Nanobody design against a bacterial RelE/ParE family toxin

The binder covered a mostly helical face of a type II toxin-antitoxin system RelE/ParE family toxin. This surface combined an acidic patch with hydrophobic side chains from the helices and an adjoining strand. All structures and binding effects described here were computed, not measured.

Target sequence: MRLEFNRQAASDISQIMDYYEGVAGEQLADEFYSELQAYLRKAADSPQKYSIREHGLRQVQLEKFPYHFLFRIVDDNTVRILVVRHHSRRPSLGLHRR

Starting nanobody: QVQLVESGGGMVQPGGSLRLSCAASGFTGRYIFLSWVRRAPGKGPEWVSDIRVRTGSTWYADSVKGRFTISRDNAKNTLYLQMNSLKPEDTALYYCARRGPTGILNPDHWGQGTQVTVSS

The two are predicted to dock like this:
């Protein structure tokens, strides 16, 4: 299915990459992007595999990095990413994004 | 403004090689990616490869790893896709595209495409 990003979710990704580049260098930032891209493609390929949680959103957890993203299926061909956040952030972060 | 113009497509026999080019300019930002995406007859778009403009880091779809190489000449503002060991299933219209932070997997600019046909 096609991926769409809420504008703030795209900003989330940039901020996380800025964080890793600042603390550990460009290679770690690119490794984060690589893992995120792989899980985004898995979610787009098989979105129904992920259970609906609170607020009708589905969650995907990264393996190597302590981040997860929330998405919804918006139509037969489209998945929308609402937030990419660290596991320690408040559970309400990004739930109201459209 | 962002300009993306592909070239270098053609007909080639299985096992052959081609190099695609994309004149690609007008980028600003830290997280700009240039991509090759292909569309085979009767199929949806398939991601092929990315390069991150600032770092030169590259990524490939499993179907092309070891056969295709993405690269960029910064002085010429040109993106390349070197395609080796071509197979009939590589037959497609190949697009270069720009991806940015707002469109990490959704390109925000596209070229018109260049046709690659692999057949005996």
């Amino acid at each position: 299915m096609r991926l769409e990003f809420n504008r703030q979710a795209a900003s989330d990704i940039s901020q996380i990459m800025d964080y890793y580049e600042g603390v550990a260098g460009e290679q770690l930032a690119d490794e984060f992007y690589s893992e995120l891209q792989a899980y985004l493609r898995k979610a787009a390929d098989s979105p129904q595999k992920y259970s609906i949680r609170e607020h009708g959103l589905r969650q995907v957890q990264l393996e190597k990095f302590p981040y997860h993203f929330l998405f919804r299926i918006v139509d037969d061909n489209t998945v929308r990413i609402l937030v990419v956040r660290h596991h320690s952030r408040r559970p309400s972060l990004g739930l109201h994004r459209r | 403004q962002v300009q993306l113009v592909e070239s270098g497509g053609g007909m080639v026999q299985p096992g052959g090689s081609l190099r695609l080019s994309c004149a690609a300019s007008g980028f600003t930002g830290r997280y700009i990616f240039l991509s090759w995406v292909r569309r085979a007859p009767g199929k949806g778009p398939e991601w092929v490869s990315d390069i991150r403009v600032r770092t030169g880091s590259t990524w490939y779809a499993d179907s092309v790893k070891g056969r295709f190489t993405i690269s960029r000449d910064n002085a010429k503002n040109t993106l390349y896709l070197q395609m080796n060991s071509l197979k009939p299933e590589d037959t497609a219209l190949y697009y270069c595209a720009r991806r940015g932070p707002t469109g990490i997997l959704n390109p925000d600019h596209w070229g018109q495409g260049t046709q690659v046909t692999v057949s005996s």

Numbering runs sequentially along each chain, without an antibody scheme. Initially, binder R30 and Y31 in CDR1 engaged target D18 and E21, while CDR2 gathered around target D30. Binder F33, W59 and I104 lay against target Y33, and binder L105 in CDR3 reached target L3, F5 and L40.

1. R99H/G100T within the binder's CDR3 strongly favored predicted binding and gave the new working design. Neither original residue had held a steady contact. H99 now rested on target Y33, while T100 still had no stable partner. Binder P101 gained packing on target M17 and a backbone hydrogen bond to target Q37, and binder T102 reached target F5, suggesting that the pair had reseated the loop.

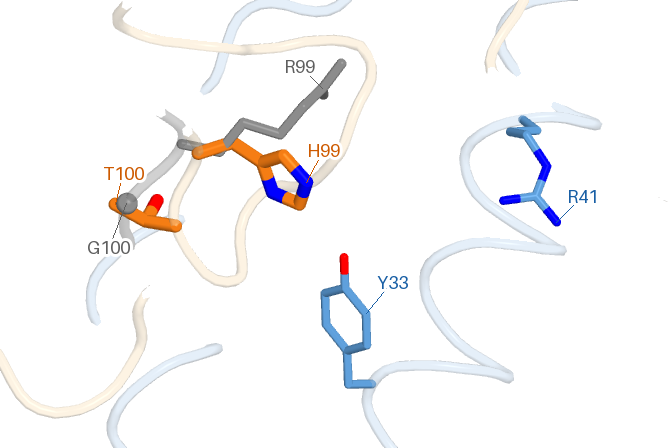
R99H/G100T near target Y33 and R41, with old side chains in gray, new ones in orange and target residues in blue. Each close-up shows one of several predicted models, with close polar atoms joined by dashes; the text counts only contacts that most of the models share.

2. According to the structural model, F33H/H99L/I104W greatly decreased binding. Binder F33 and H99 had touched target Y33, and I104 had touched target R41. The variant could not be placed reliably, so its contacts offered no explanation.

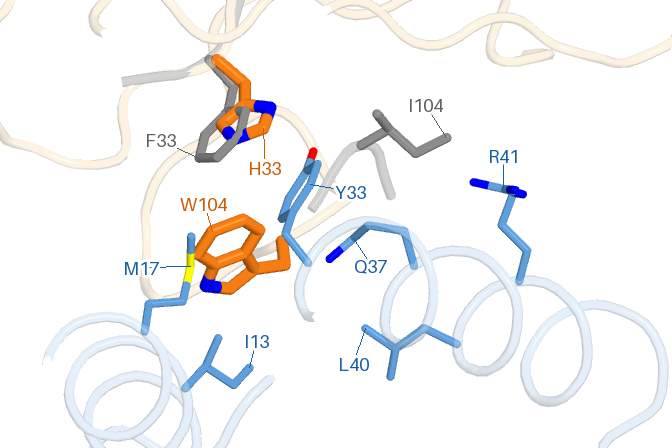
I104W and F33H laid onto the working design's pose, with target I13, M17, Y33, Q37, L40 and R41.

3. Applied to the working design, I104Q/L105I was predicted to be roughly binding-neutral and was not kept. Q104 traded packing on target R41 for a hydrogen bond and also engaged target Q37. I105 preserved the leucine's contacts with target L3 and R41. Polar contacts may have offset the lost hydrophobic packing.

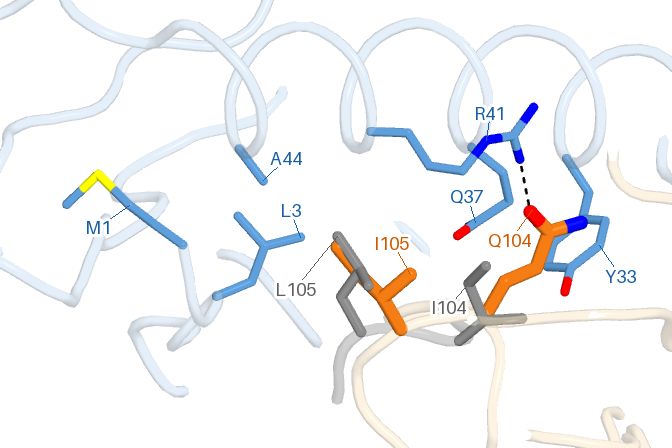
I104Q/L105I beside target L3, Q37 and R41.

4. In the R52K/R54I variant, modelled recognition of the target was much poorer. In CDR2, K52 retained the salt bridges to target E21 and D30, but I54 lost the arginine's bridge to target E26. Binder S57, H99 and I104 also lost packing. Removing a positive charge beside the acidic patch plausibly hurt, although neither change was isolated.

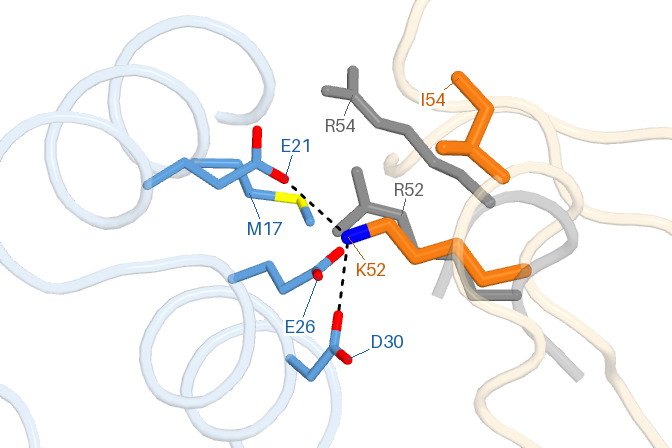
R52K/R54I with target E21, E26 and D30.

5. D50M on the binder sent computed binding far below that of the working design. This CDR2 aspartate had hydrogen-bonded to target Y33, whereas methionine only leaned against it. CDR3 contacts shifted too: H99 left target Y33, I104 moved there from target R41, and P101 lost its bond to target Q37. The site appeared to suit a short polar side chain.

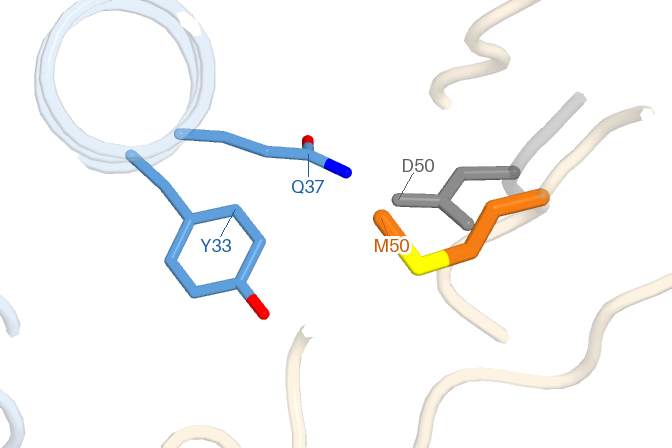
D50M beside target Y33 and Q37.

6. In our computational screen, Y31H/P101V/N106D was predicted to weaken binding. H31 kept a hydrogen bond to target D18 but lost the tyrosine's bond to that residue's backbone and its contact with target E21. V101 added target S14 but gave up the bond to target Q37, and D106 lost the asparagine's packing on target F5. Any of these losses could have contributed.

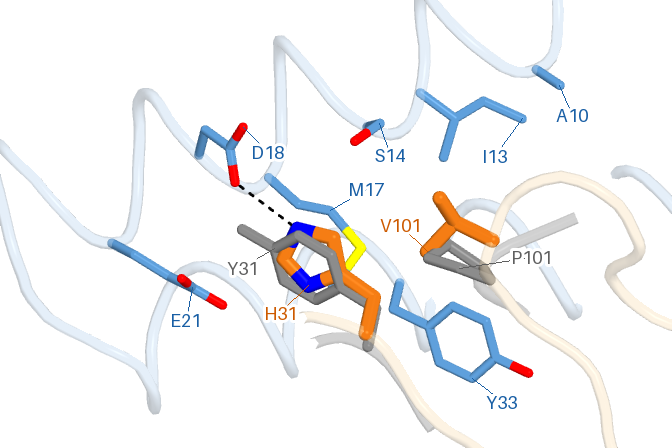
Y31H and P101V with target I13, S14, M17, D18 and E21.

7. F33P within the binder's CDR1 strongly disfavored predicted binding. No dependable arrangement of the complex emerged. Proline removed the aromatic ring that had met target Y33 and may also have distorted the backbone.

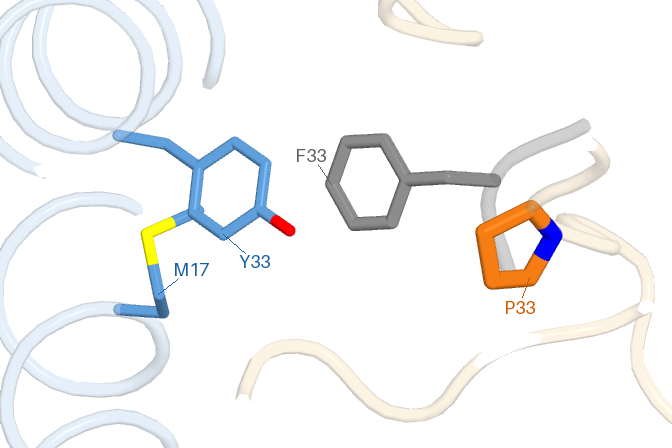
F33P near target M17 and Y33.

8. According to the structural model, R54A/P101Q/L105I sharply decreased binding. A54 could not form the salt bridge to target E26, and I105 held target L3 but lost target R41. Q101 hydrogen-bonded to target S14 and the backbone of target A10, while the bond to target Q37 disappeared. As in trial 4, the missing charge at binder position 54 was a possible cause.

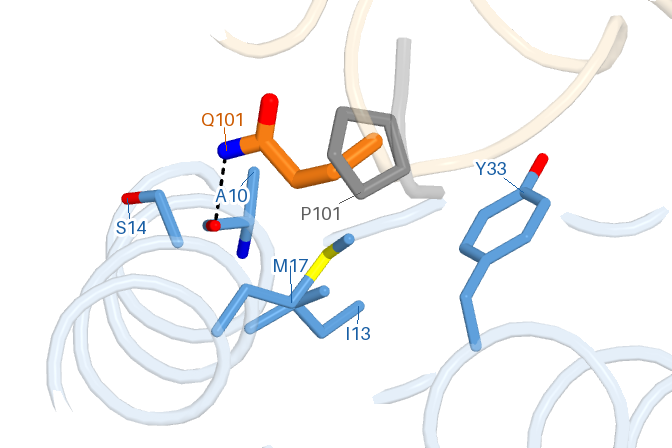
P101Q among target A10, I13, S14 and M17.

9. Applied to the working design, F33K/W59F heavily disfavored modelled binding. Both original rings had touched target Y33, and W59 had also donated a hydrogen bond to target S34, which phenylalanine cannot do. The variant's position was too uncertain to assign new contacts.

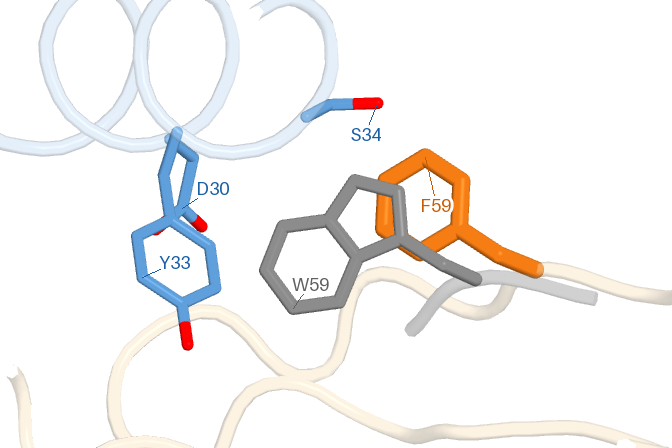
W59F with target D30, Y33 and S34.

10. In the S57R/H99N variant, predicted recognition was far poorer. R57 touched target D30 but, despite its opposite charge, formed no salt bridge to replace the serine's hydrogen bond. N99 lost the histidine's contact with target Y33, and binder I104 and N106 also lost packing.

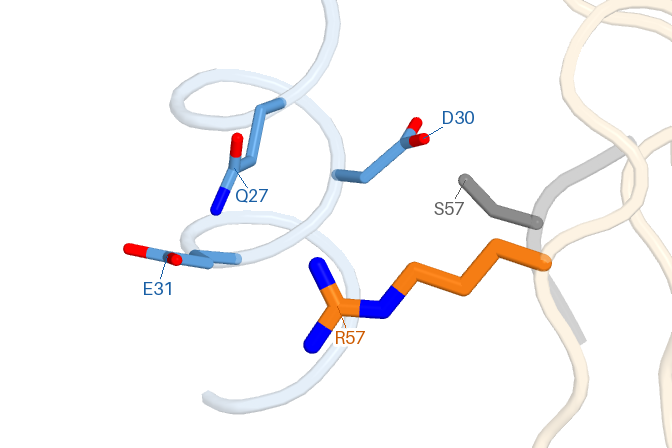
S57R near target Q27, D30 and E31.

11. P101L on the binder raised computed binding above that of the working design and was carried forward. Proline had covered target I13 and M17, and leucine extended that coverage to target S14 and Y33. Binder I104 shifted from target R41 to target F5, Y33 and L40. Fuller hydrophobic packing apparently outweighed the loss of the backbone bond to target Q37 and of contacts from binder H99 and T102.

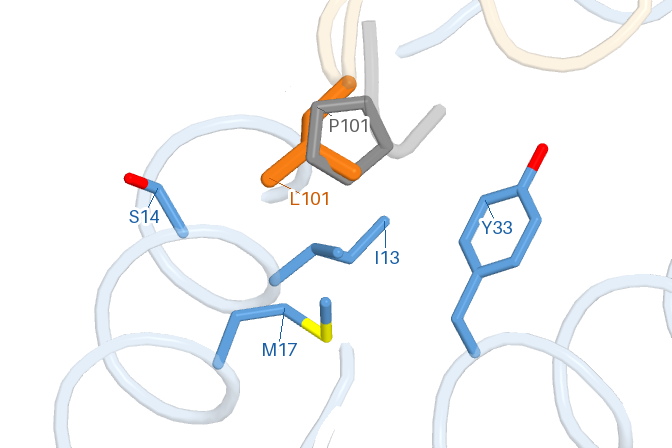
P101L among target I13, S14, M17 and Y33.

12. In our screen, R54K/T102F/L105W was predicted to weaken binding greatly. K54 preserved the bridge to target E26, F102 added target F5, and W105 spread onto target F5, L40 and A44 and hydrogen-bonded to target Q37. However, binder I104 lost its newly acquired packing, suggesting that the large rings had displaced it.

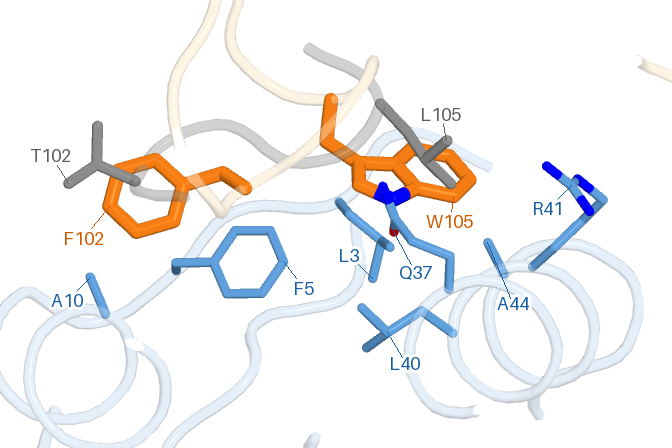
L105W and T102F with target L3, F5, A10, Q37, L40, R41 and A44.

13. F33L/D50T/S57Y within the binding region disfavored predicted binding. L33 still met target Y33, but T50 lost the aspartate's hydrogen bonds to target Y33 and Q37. Y57 lay against target D30 and E31 without the serine's hydrogen bond, and binder W59 switched its bond from target S34 to Q37. A disrupted CDR2 polar network was a plausible explanation.

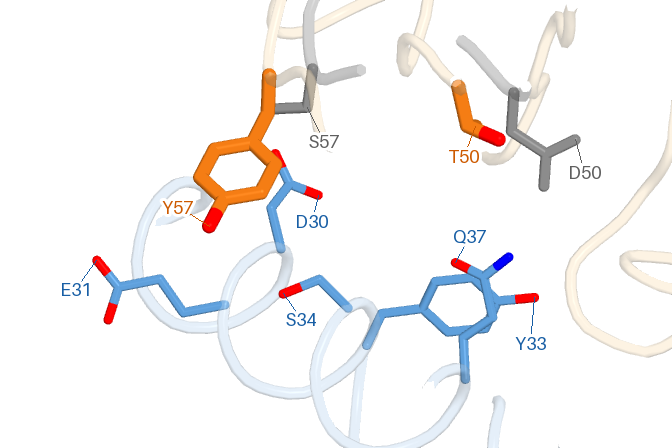
S57Y and D50T beside target D30, E31, Y33 and Q37.

14. According to the model, Y31N/S57Y greatly decreased binding. The shorter N31 only grazed target S14 and M17, giving up the tyrosine's packing and its hydrogen bonds to target D18. Y57 again lacked the bond to target D30. A new salt bridge from binder R54 to target E21 apparently did not compensate.

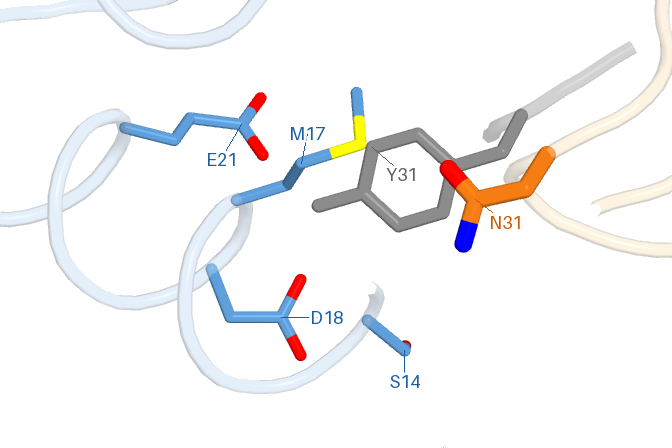
Y31N with target S14, M17, D18 and E21.

15. Applied to the working design, R54K/H99R/T100G favored predicted binding and was kept. K54 maintained the bridge to target E26. Where H99 had only brushed target Y33, R99 hydrogen-bonded to target Y33 and Q37, despite the nearby positive charge of target R41. G100 made little contact itself, but the backbone of binder L101 gained a bond to target Y33. This reversed the changes of trial 1, so the preferred pair may have depended on having leucine at 101, although a contribution from K54 could not be excluded.

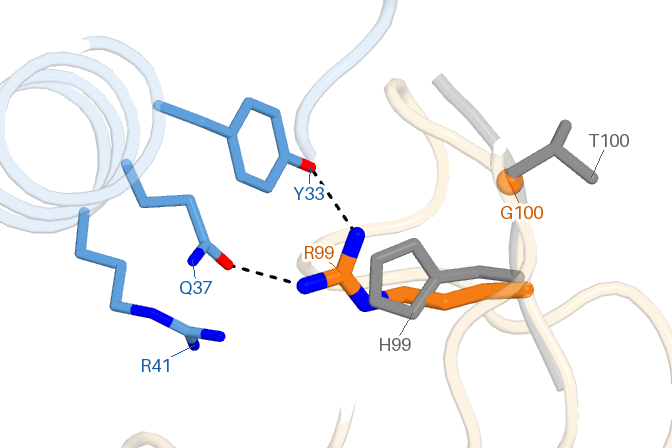
H99R and T100G near target Y33, Q37 and R41.

16. In the L101P/L105H variant, computed recognition was much poorer. Of the leucine's partners, P101 retained only target I13. H105 kept target L3 and added target R2, while binder R99 lost its bond to target Q37 and binder I104 left target L40. The result agreed with trial 11, though the histidine may have shared the blame.

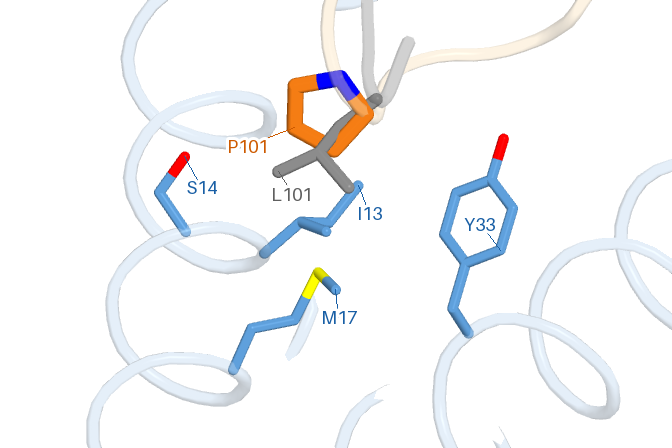
L101P among target I13, S14, M17 and Y33.

17. Y31M/D50Y/W59T on the binder brought predicted binding far below that of the working design. The changes removed side chains that had hydrogen-bonded to target D18, formed a salt bridge with target R41, and covered target D30 and S34, respectively. No trustworthy placement was found, leaving their separate effects unknown.

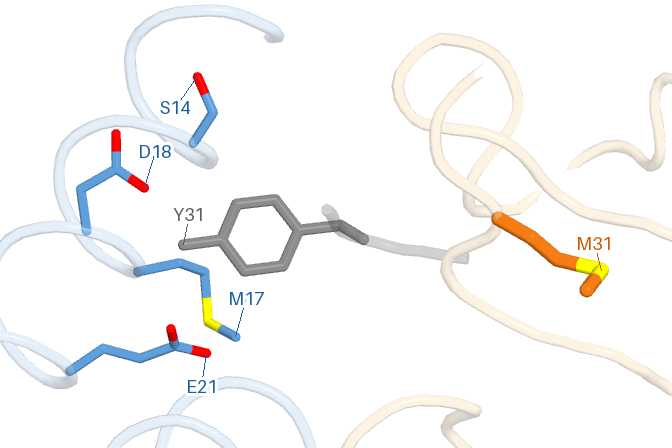
Y31M laid onto the working design's pose, with target S14, M17, D18 and E21.

The best design came from trial 15. It differed from the start only by R54K/P101L, yet its predicted binding was far better and its interface was modelled with confidence.

Final nanobody: QVQLVESGGGMVQPGGSLRLSCAASGFTGRYIFLSWVRRAPGKGPEWVSDIRVKTGSTWYADSVKGRFTISRDNAKNTLYLQMNSLKPEDTALYYCARRGLTGILNPDHWGQGTQVTVSS

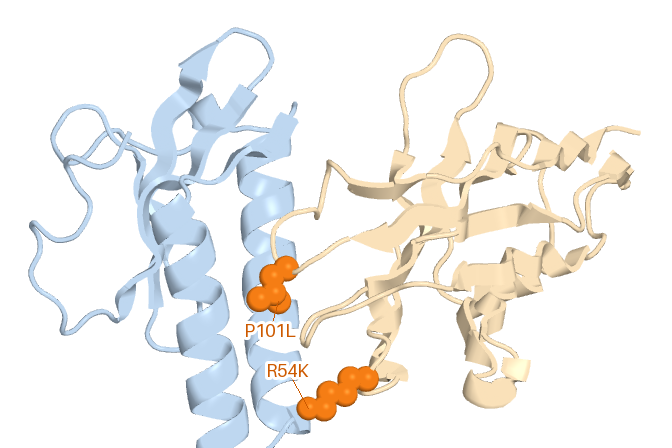
The final complex, with the target in pale blue, the binder in pale orange and side chains that differ from the start as orange spheres.

On the acidic patch, the predictions favored positive binder residues at 30, 52 and 54, facing target D18, E21, E26 and D30. They also favored keeping small hydroxyl side chains at 55 and 57 to bond with target D30, and aspartate at 50 near target Y33, Q37 and R41. Binder Y31, F33 and W59 supplied aromatic packing, with Y31 and W59 adding hydrogen bonds.

In CDR3, the clearest predicted preference was leucine at 101, against target I13, S14, M17 and Y33. It did best alongside binder R99 and G100, with medium-sized aliphatic residues at 104 and 105 near target L3. Single changes argued against proline at binder position 33 and methionine at 50. Combined changes suggested, less directly, avoiding a neutral residue at 54, smaller residues at 31 or 59, and bulky ones at 57, 102, 104 or 105.